# Engineering an antibody Fv against Fumarase D

The target was Fumarase D: MGNRTKEDELYREMCRVVGKVVLEMRDLGQEPKHIVIAGVLRTALANKRIQRSELEKQAMETVINALVK

The starting Fv, with heavy (HC) and light (LC) chains each numbered sequentially: VH: EVQLQQSGAELVRPGASVKLSCTASGFTFTKYFMHWVKQRPEQGLEWIGRIRPSDGSTRYAPKFQDKATITADTSSNTAYLQLSSLTSEDTAVYYCTRMGPGKDSDSYYWGQGTTLTVSS VL: DIQMTQTTSSLSASLGDRVTISCRASQDIANILNWYQQKPDGTVKLLIYYASSLQSGVPSRFSGSGSGTDYSLTISNLEQEDIATYFCQQFFKYPFTFGGGTKVEIK

Predicted complex (target, then binder):
């Protein structure tokens, strides 16, 4: 039960992160290719001035790994 | 064949306004963002802003927020750049360009440019 | 705003030379960068998109490379028709800023 709740929470955060990037890319007129999404997320993670929850960091890392494999 | 045909050269006095046009052909006008770029010899290229013709939404560089108004008329496939309160700093060549979320390289075309001269 | 810097404003090279033009961004732009060619008559064409993808119809002697903040355009075998000014532009975030340009001349 606790493990399912944490997996659901991570999955929802992964969806939120991807959705935000894709919608921002649409506003910029960029094509949402998987490699570009991964690049945007990698660049955002490298910015140490942004404070993020551990759940958000984990979601971003998991999405990057899934998109570049 | 994709074409962006821009309006002819303009000579205007300081304080006036001008409206430049860019007529598109050879593609579906509402599927692409239309951008405007300013070029002065010593200042290089400056992005002014863009419009999404399908809904009229715009974004501007902060420098041009109070100078430029970008509009589009989907019935005539024409994008417009209006410049207000003209000064000598507005003397430049202005390009319209098609840039967008297109799948491939074919998303990028430039008009021939319109020369604007602001002379007192 | 993201500043795009092309430190070389002009360069001269011989026909057949390998020419490299540099562009630096003030922050990481995730390879979301275009290269343009402007001919002396004012005609502008896209050469490279997404830092390294060659535009359809552009000769294969043009190539792009780089990542993060440092990017370059290379002409492997300079030809007479390559006399032009070359600009980089970032599309990572608004406003979509350009480099100052690098003019290439044949000596």
């Amino acid at each position: 039960m606790g493990n399912r709740t944490k997996e659901d929470e991570l999955y929802r955060e992964m969806c939120r992160v991807v959705g935000k990037v894709v919608l921002e890319m649409r506003d910029l007129g960029q094509e949402p290719k998987h490699i570009v999404i991964a690049g945007v997320l990698r660049t955002a993670l490298a910015n140490k001035r942004i404070q993020r929850s551990e759940l958000e960091k984990q979601a971003m890392e998991t999405v990057i790994n899934a998109l570049v494999k | 064949e994709v074409q962006l045909q821009q309006s002819g050269a303009e000579l205007v006095r300081p304080g006036a306004s001008v409206k430049l046009s860019c007529t598109a052909s050879g593609f579906t006008f509402t599927k692409y963002f239309m951008h405007w770029v300013k070029q002065r010899p010593e200042q290089g290229l400056e992005w002014i802003g863009r419009i999404r013709p399908s809904d009229g939404s715009t974004r501007y560089a902060p420098k041009f927020q109070d100078k430029a108004t970008i509009t589009a008329d989907t019935s005539s496939n024409t994008a417009y750049l209006q410049l207000s309160s003209l000064t000598s700093e507005d003397t430049a060549v202005y390009y319209c360009t098609r840039m967008g979320p297109g799948k491939d390289s074919d998303s990028y075309y430039w008009g021939q440019g319109t020369t604007l001269t602001v002379s007192s | 705003d993201i500043q795009m810097t092309q430190t070389t404003s002009s360069l001269s090279a011989s026909l057949g030379d390998r020419v490299t033009i540099s562009c630096r961004a003030s922050q990481d732009i995730a390879n979301i960068l275009n290269w343009y060619q402007q001919k002396p008559d004012g005609t502008v064409k896209l050469l490279i998109y997404y830092a390294s993808s060659l535009q359809s119809g552009v000769p294969s002697r043009f190539s792009g490379s780089g990542s993060g903040t440092d990017y370059s355009l290379t002409i492997s075998n300079l030809e007479q028709e390559d006399i032009a000014t070359y600009f980089c532009q970032q599309f990572f975030k608004y406003p979509f800023t350009f480099g100052g340009g690098t003019k290439v001349e044949i000596k």

All structures and changes in binding were predicted by computation, and none was checked by experiment.

## The heavy-chain loops and the light-chain flank

The first variant combined HC F33K, G100Q and K103H with LC D28T, and it ranked lower than the starting design. HC Phe33 had rested on target Gly29, and LC Asp28 had hydrogen-bonded to target Thr43, while HC Gly100 and Lys103 only grazed the surface. The variant could not be placed reliably on the target, and no single substitution could be blamed. The starting sequence remained the working design.

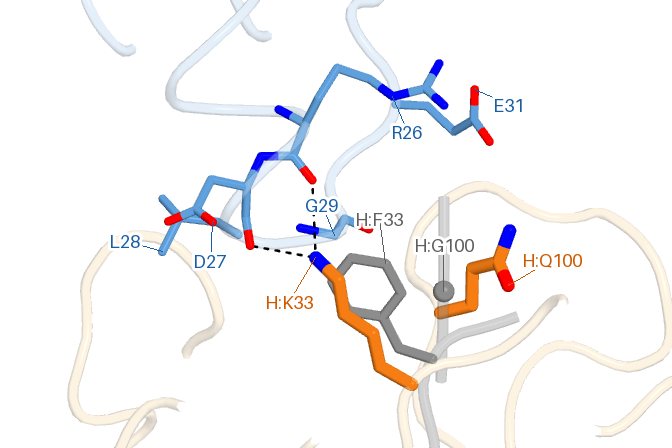
HC F33K and G100Q are shown by target Arg26 to Gly29 and Glu31, with old side chains in gray, new ones in orange and target residues in blue. Here and below, any dashes link polar atoms that lie close in one sampled model; the discussion ignores those that don't recur across predictions.

HC R50K, tried alone, was expected to reduce affinity. HC Arg50 had held target Asp27 through both a salt bridge and a hydrogen bond to its backbone. Lysine keeps the charge but lacks the broad guanidinium group that can serve several acceptors at once. That probably explained the loss, although there was no dependable structure to confirm it.

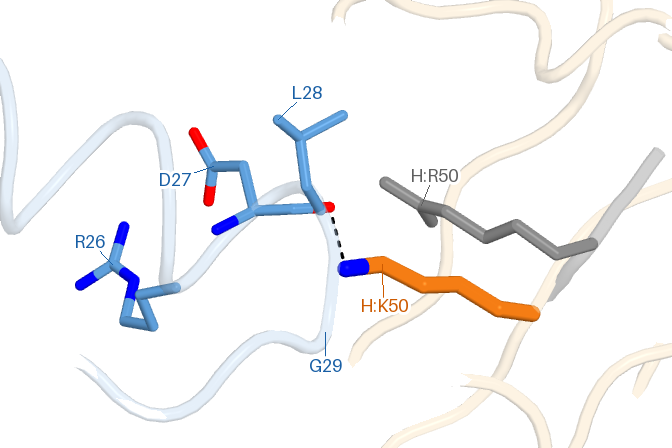
HC R50K is shown beside target Arg26, Asp27, Leu28 and Gly29.

Pairing LC D28E with Y50T made the Fv less likely to bind, by the model. LC Asp28 had bonded to target Thr43, and the ring of LC Tyr50 had lain against target Val36, both helical residues. A longer acid might have fitted poorly, or threonine might have fallen short of the valine, but the binding geometry was too uncertain to tell.

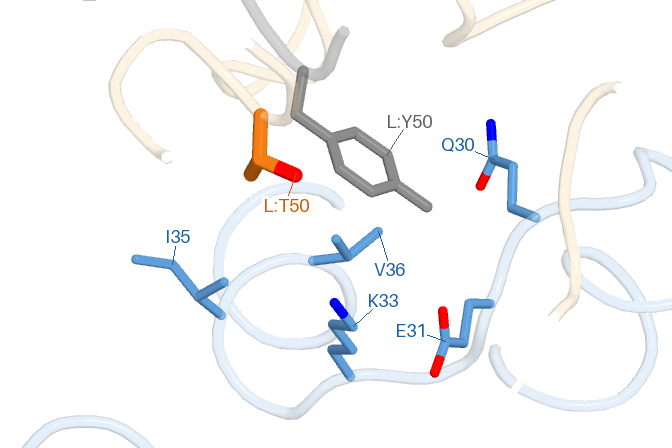
LC Y50T appears with target Gln30, Glu31, Lys33, Ile35 and Val36.

HC K103Q, in CDR-H3, gave a predicted gain and entered the working design. The lysine had brushed target Glu31 and Lys33, whereas the glutamine made no lasting contact, and LC Ala30 eased away from target Gly39. Removing a positive charge near target Lys33 may have helped, but the contacts offered no clear explanation.

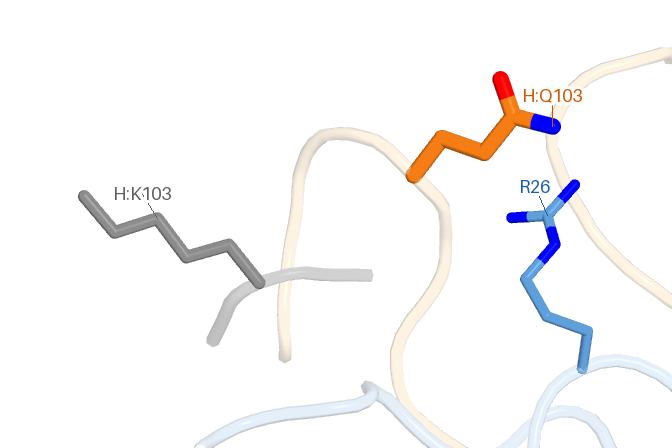
HC K103Q is shown with target Arg26, the old binder overlaid on the new pose.

## Contacts from target Asp27 to Val36

A variant carrying HC F33R, R52K and R59N with LC Y94T ranked far lower. All of these positions surrounded target Asp27. HC Arg59 had formed a salt bridge with it, HC Phe33 had packed against it and target Gly29, and HC Arg52 had touched it lightly. LC Tyr94 had hydrogen-bonded to its backbone while covering target Leu28. No reliable complex emerged, plausibly because so much of this cluster was altered at once.

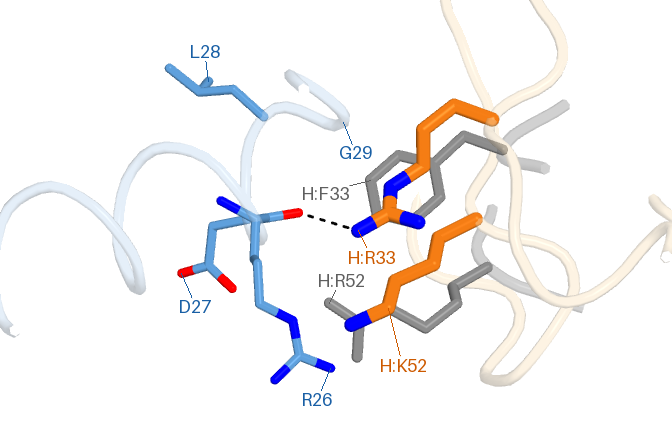
HC F33R and R52K are drawn beside target Arg26 to Gly29.

Together, LC A30V, I32T, Y50H and F92T produced a large predicted loss. LC Ile32 had sat against target Gln30 and Val36, with LC Tyr50 also meeting the valine. LC Ala30 and Phe92 had skimmed the helix around target Val40 and Thr43. Smaller, more polar side chains at LC positions 32, 50 and 92 may have thinned the hydrophobic cover, though the model could not settle on a bound structure.

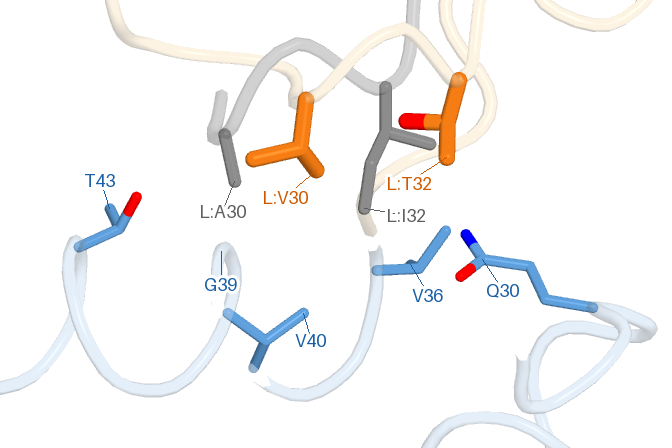
LC I32T and A30V are shown with target Gln30, Val36, Gly39, Val40 and Thr43.

HC P101H with LC F92S was expected to hurt binding. HC Pro101 had nestled against target Gln30 and Glu31, and LC Phe92 had made glancing contacts that included target Leu28 and Gln30. Replacing proline can loosen a loop, and serine offers much less bulk than phenylalanine. Either effect could have mattered, and the variant's placement was uncertain.

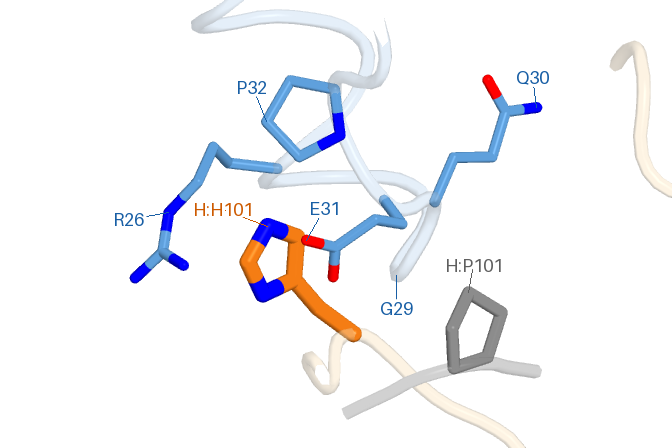
HC P101H is overlaid on the earlier design's pose, near target Arg26 and Gly29 to Pro32.

LC Y50Q with F91M left the ranking about the same and was not adopted. LC Tyr50 had packed against target Val36, and LC Phe91 had met target Gln30 through packing and a backbone hydrogen bond. Both replacements made only light contact, but HC Arg52 gained a salt bridge to target Asp27, which may have compensated.

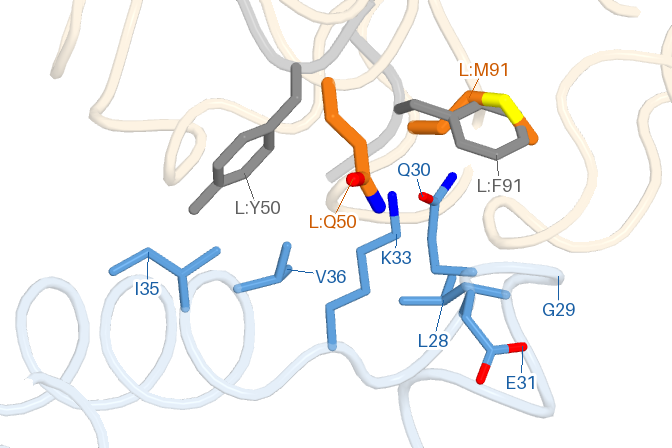
LC Y50Q and F91M appear among target Leu28 to Glu31, Lys33, Ile35 and Val36.

## The target helix and the loop at Glu31

The combination of HC Y108F and LC D28A was expected to enhance affinity, and both substitutions joined the working design. Neither aromatic residue at HC position 108 made steady contact with the target. LC Ala28 gave up the aspartate's hydrogen bond and packing with target Thr43, keeping only a faint touch. The contacts did not explain the gain, but they suggested that this hydrogen bond was dispensable.

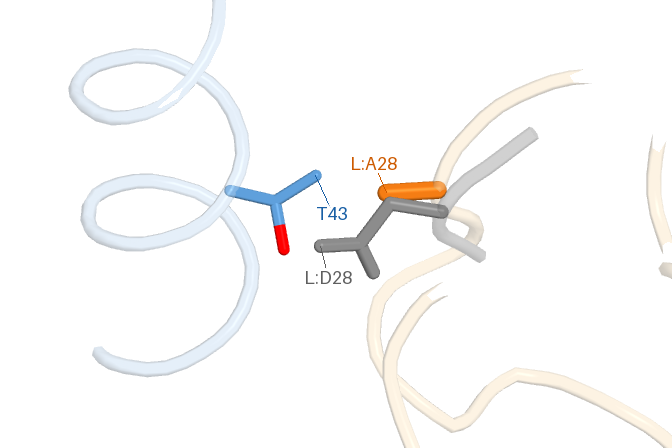
LC D28A is shown next to target Thr43.

With HC Q103D and LC I32A, the Fv was much less likely to bind, by the model. HC Gln103 had lightly touched the region around target Glu31, and aspartate now put a like charge near that acid. LC Ala32 lost the isoleucine's contacts with target Gln30 and Val36, and LC Ala30 no longer packed against target Val40, although LC Phe91 gained packing with target Gln30. Repulsion and lost hydrophobic contact were both plausible causes.

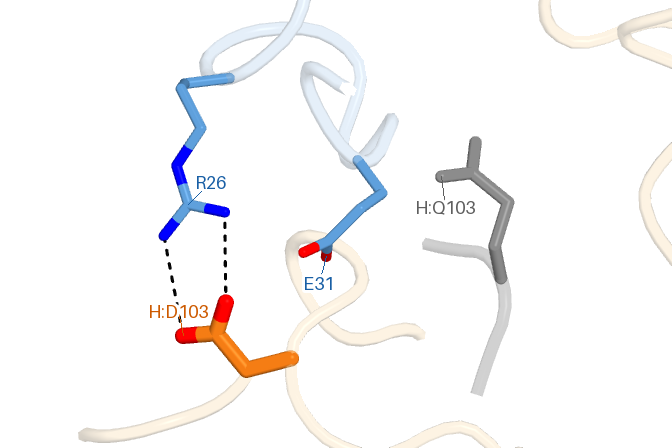
HC Q103D is shown with target Arg26 and Glu31, the old binder superimposed on the new pose.

LC Y50F alone brought a large predicted loss. The tyrosine had leaned on target Val36, and phenylalanine kept its ring while removing only the hydroxyl, yet no trustworthy complex was obtained. A polar group at the end of a long side chain may therefore matter here. That would fit the tolerance of glutamine and the losses with the shorter threonine and histidine, although each of those came with other substitutions.

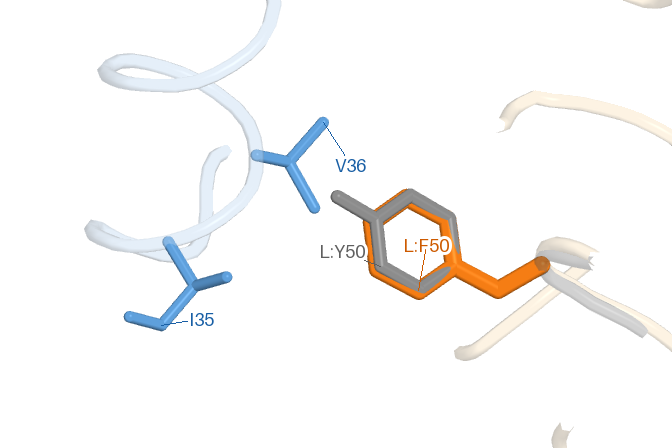
LC Y50F is laid over the earlier design's pose, beside target Ile35 and Val36.

A variant with HC F33L, Q103K and D104G plus LC S53N ranked higher and became the working design, returning HC position 103 to lysine. HC Asp104 had sat near the like charge of target Glu31, whereas glycine formed a backbone hydrogen bond with that residue. HC Leu33 touched target Asp27 to Gly29 more lightly than phenylalanine had. Meanwhile, HC Arg52 gained packing against target Arg26 and a hydrogen bond to its backbone, despite their shared charge. HC Lys103, like the glutamine before it, only grazed the target, and LC position 53 stayed out of steady contact. Relief of acid repulsion and the closer fit of HC Arg52 were reasonable explanations, but no substitution was isolated.

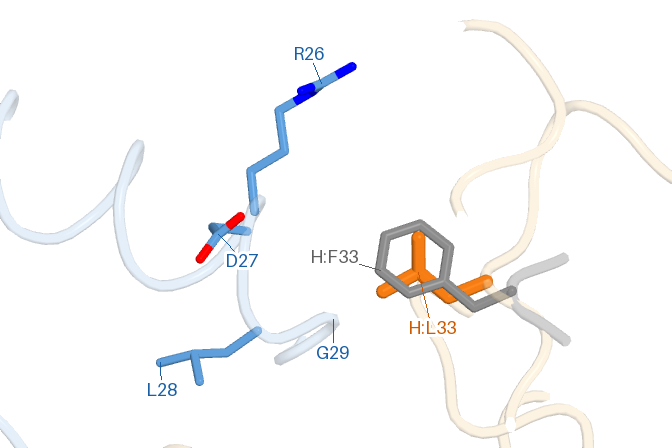
HC F33L is drawn with target Arg26, Asp27, Leu28 and Gly29.

## CDR-L3, CDR-H3 and their neighbors

LC K93S made no appreciable difference to predicted binding and was not kept. Lysine and serine both just reached target Leu28, so neither seemed to contribute much. The neighboring LC Phe92 gained packing against target Thr43 without evident benefit.

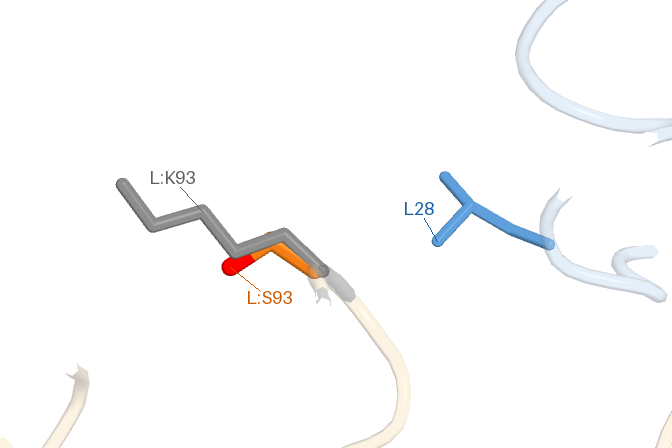
LC K93S is shown beside target Leu28.

HC G104T ranked about level with the working design, which retained glycine. Threonine lost the backbone hydrogen bond to target Glu31 and kept only a slight contact. This suggested that the absence of a negative charge at HC position 104 might matter more than the bond itself.

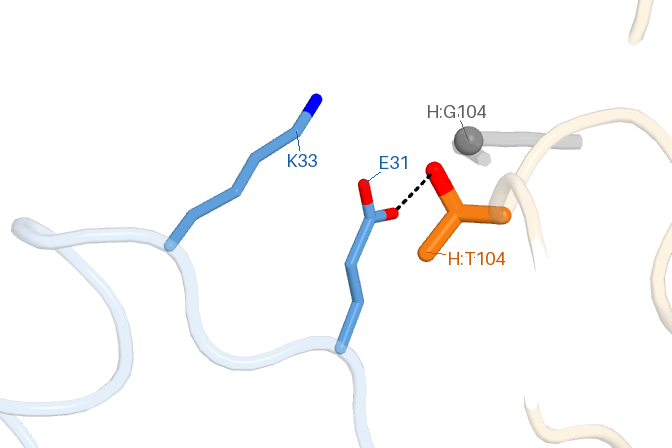
HC G104T appears with target Glu31 and Lys33.

Combining HC L33F and G104S with LC A28D and K93S was expected to reduce affinity sharply. HC Phe33 again packed against target Asp27 and Gly29, and LC Asp28 recovered its bond to target Thr43. HC Ser104 kept the backbone bond to target Glu31, HC Lys103 gained one, and LC Ser93 remained peripheral. However, HC Arg52 lost its bond and packing with target Arg26, and HC Pro101 lost its packing with target Gly29. The bulkier HC Phe33 may have disturbed these neighbors, though it was not tested alone. Restoring earlier contacts did not ensure a better prediction.

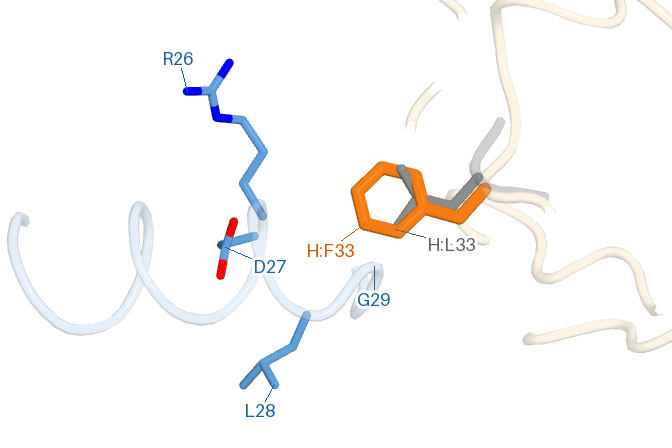
HC L33F is shown against target Arg26 to Gly29.

HC R50K together with M99T ranked far lower. HC Arg50 had still gripped the side chain and backbone of target Asp27, while HC Met99 scarcely reached target Gly29. As with R50K alone, no dependable complex was found. Losing the arginine probably contributed, and the threonine may have added to the cost.

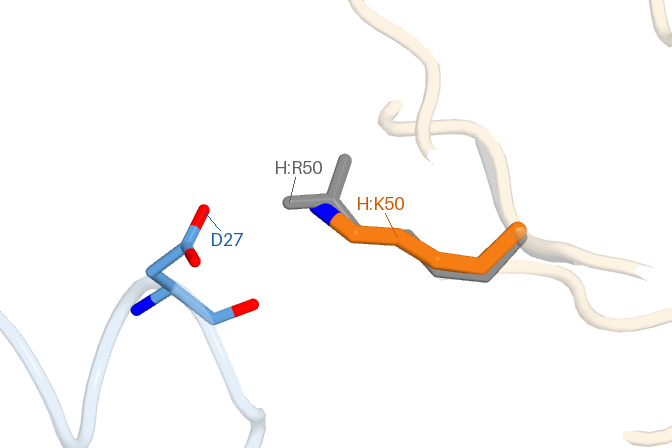
HC R50K is superimposed on the earlier design's pose, next to target Asp27.

HC G102D with LC I32L, Y50N and K93F gave a large predicted loss. The Fv shifted on the target, and LC Phe93 packed against target Val40, Thr43 and Ala44, whereas the lysine had only brushed target Leu28. LC Leu32 kept contact with target Gln30 but lost Val36. LC Asn50 lost both the tyrosine's packing with that valine and its hydrogen bond to the backbone of target Glu31. HC Asp102 lacked the glycine's light touch on target Glu31, HC Gly104 lost its bond there, and LC Ala30 came away from target Val40. The new aromatic contact apparently could not repay these losses.

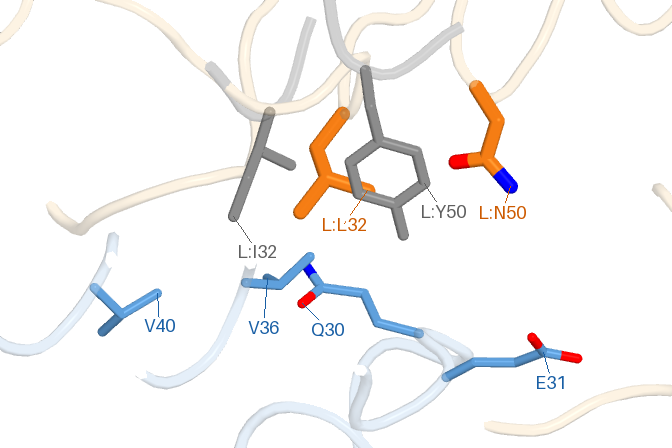
LC I32L and Y50N are drawn with target Gln30, Glu31, Val36 and Val40.

## The whole interface

The best design overall carried HC F33L, D104G and Y108F with LC D28A and S53N. It ranked far higher than the starting Fv, and its interface was predicted with confidence.

Its sequence was: VH: EVQLQQSGAELVRPGASVKLSCTASGFTFTKYLMHWVKQRPEQGLEWIGRIRPSDGSTRYAPKFQDKATITADTSSNTAYLQLSSLTSEDTAVYYCTRMGPGKGSDSFYWGQGTTLTVSS VL: DIQMTQTTSSLSASLGDRVTISCRASQAIANILNWYQQKPDGTVKLLIYYASNLQSGVPSRFSGSGSGTDYSLTISNLEQEDIATYFCQQFFKYPFTFGGGTKVEIK

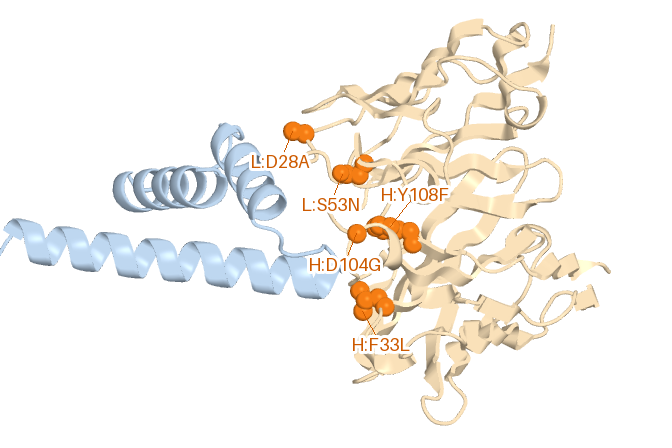
The final complex shows the target in pale blue and the binder in pale orange, with side chains that differ from the start as orange spheres.

The predictions favored a binder that surrounded target Asp27 with salt bridges from HC Arg50 and Arg59, and with a hydrogen bond from LC Tyr94 to its backbone. Lysine was a poor substitute at HC position 50. Nearby, HC Arg52 engaged target Arg26, the rings of LC Tyr94 and Phe96 covered target Leu28, and HC Pro101 rested on target Gly29. The backbones of LC Phe91 and Phe92 bonded to target Gln30.

Along the helix, the model favored nonpolar contact, with LC Ile32 on target Val36 and the small LC Ala30 against target Gly39 and Val40. Tyrosine suited LC position 50, where it reached both target Val36 and the backbone of target Glu31, although glutamine was tolerated alongside LC F91M.

The predictions disfavored removing the hydroxyl of LC Tyr50 and, on the evidence of combined substitutions, shrinking LC Ile32 or placing CDR-H3 acids near target Glu31. Uncharged glycine or threonine served about equally at HC position 104. Extra contacts around target Thr43 came with no predicted gain, so the model favored preserving the central contacts over extending that edge.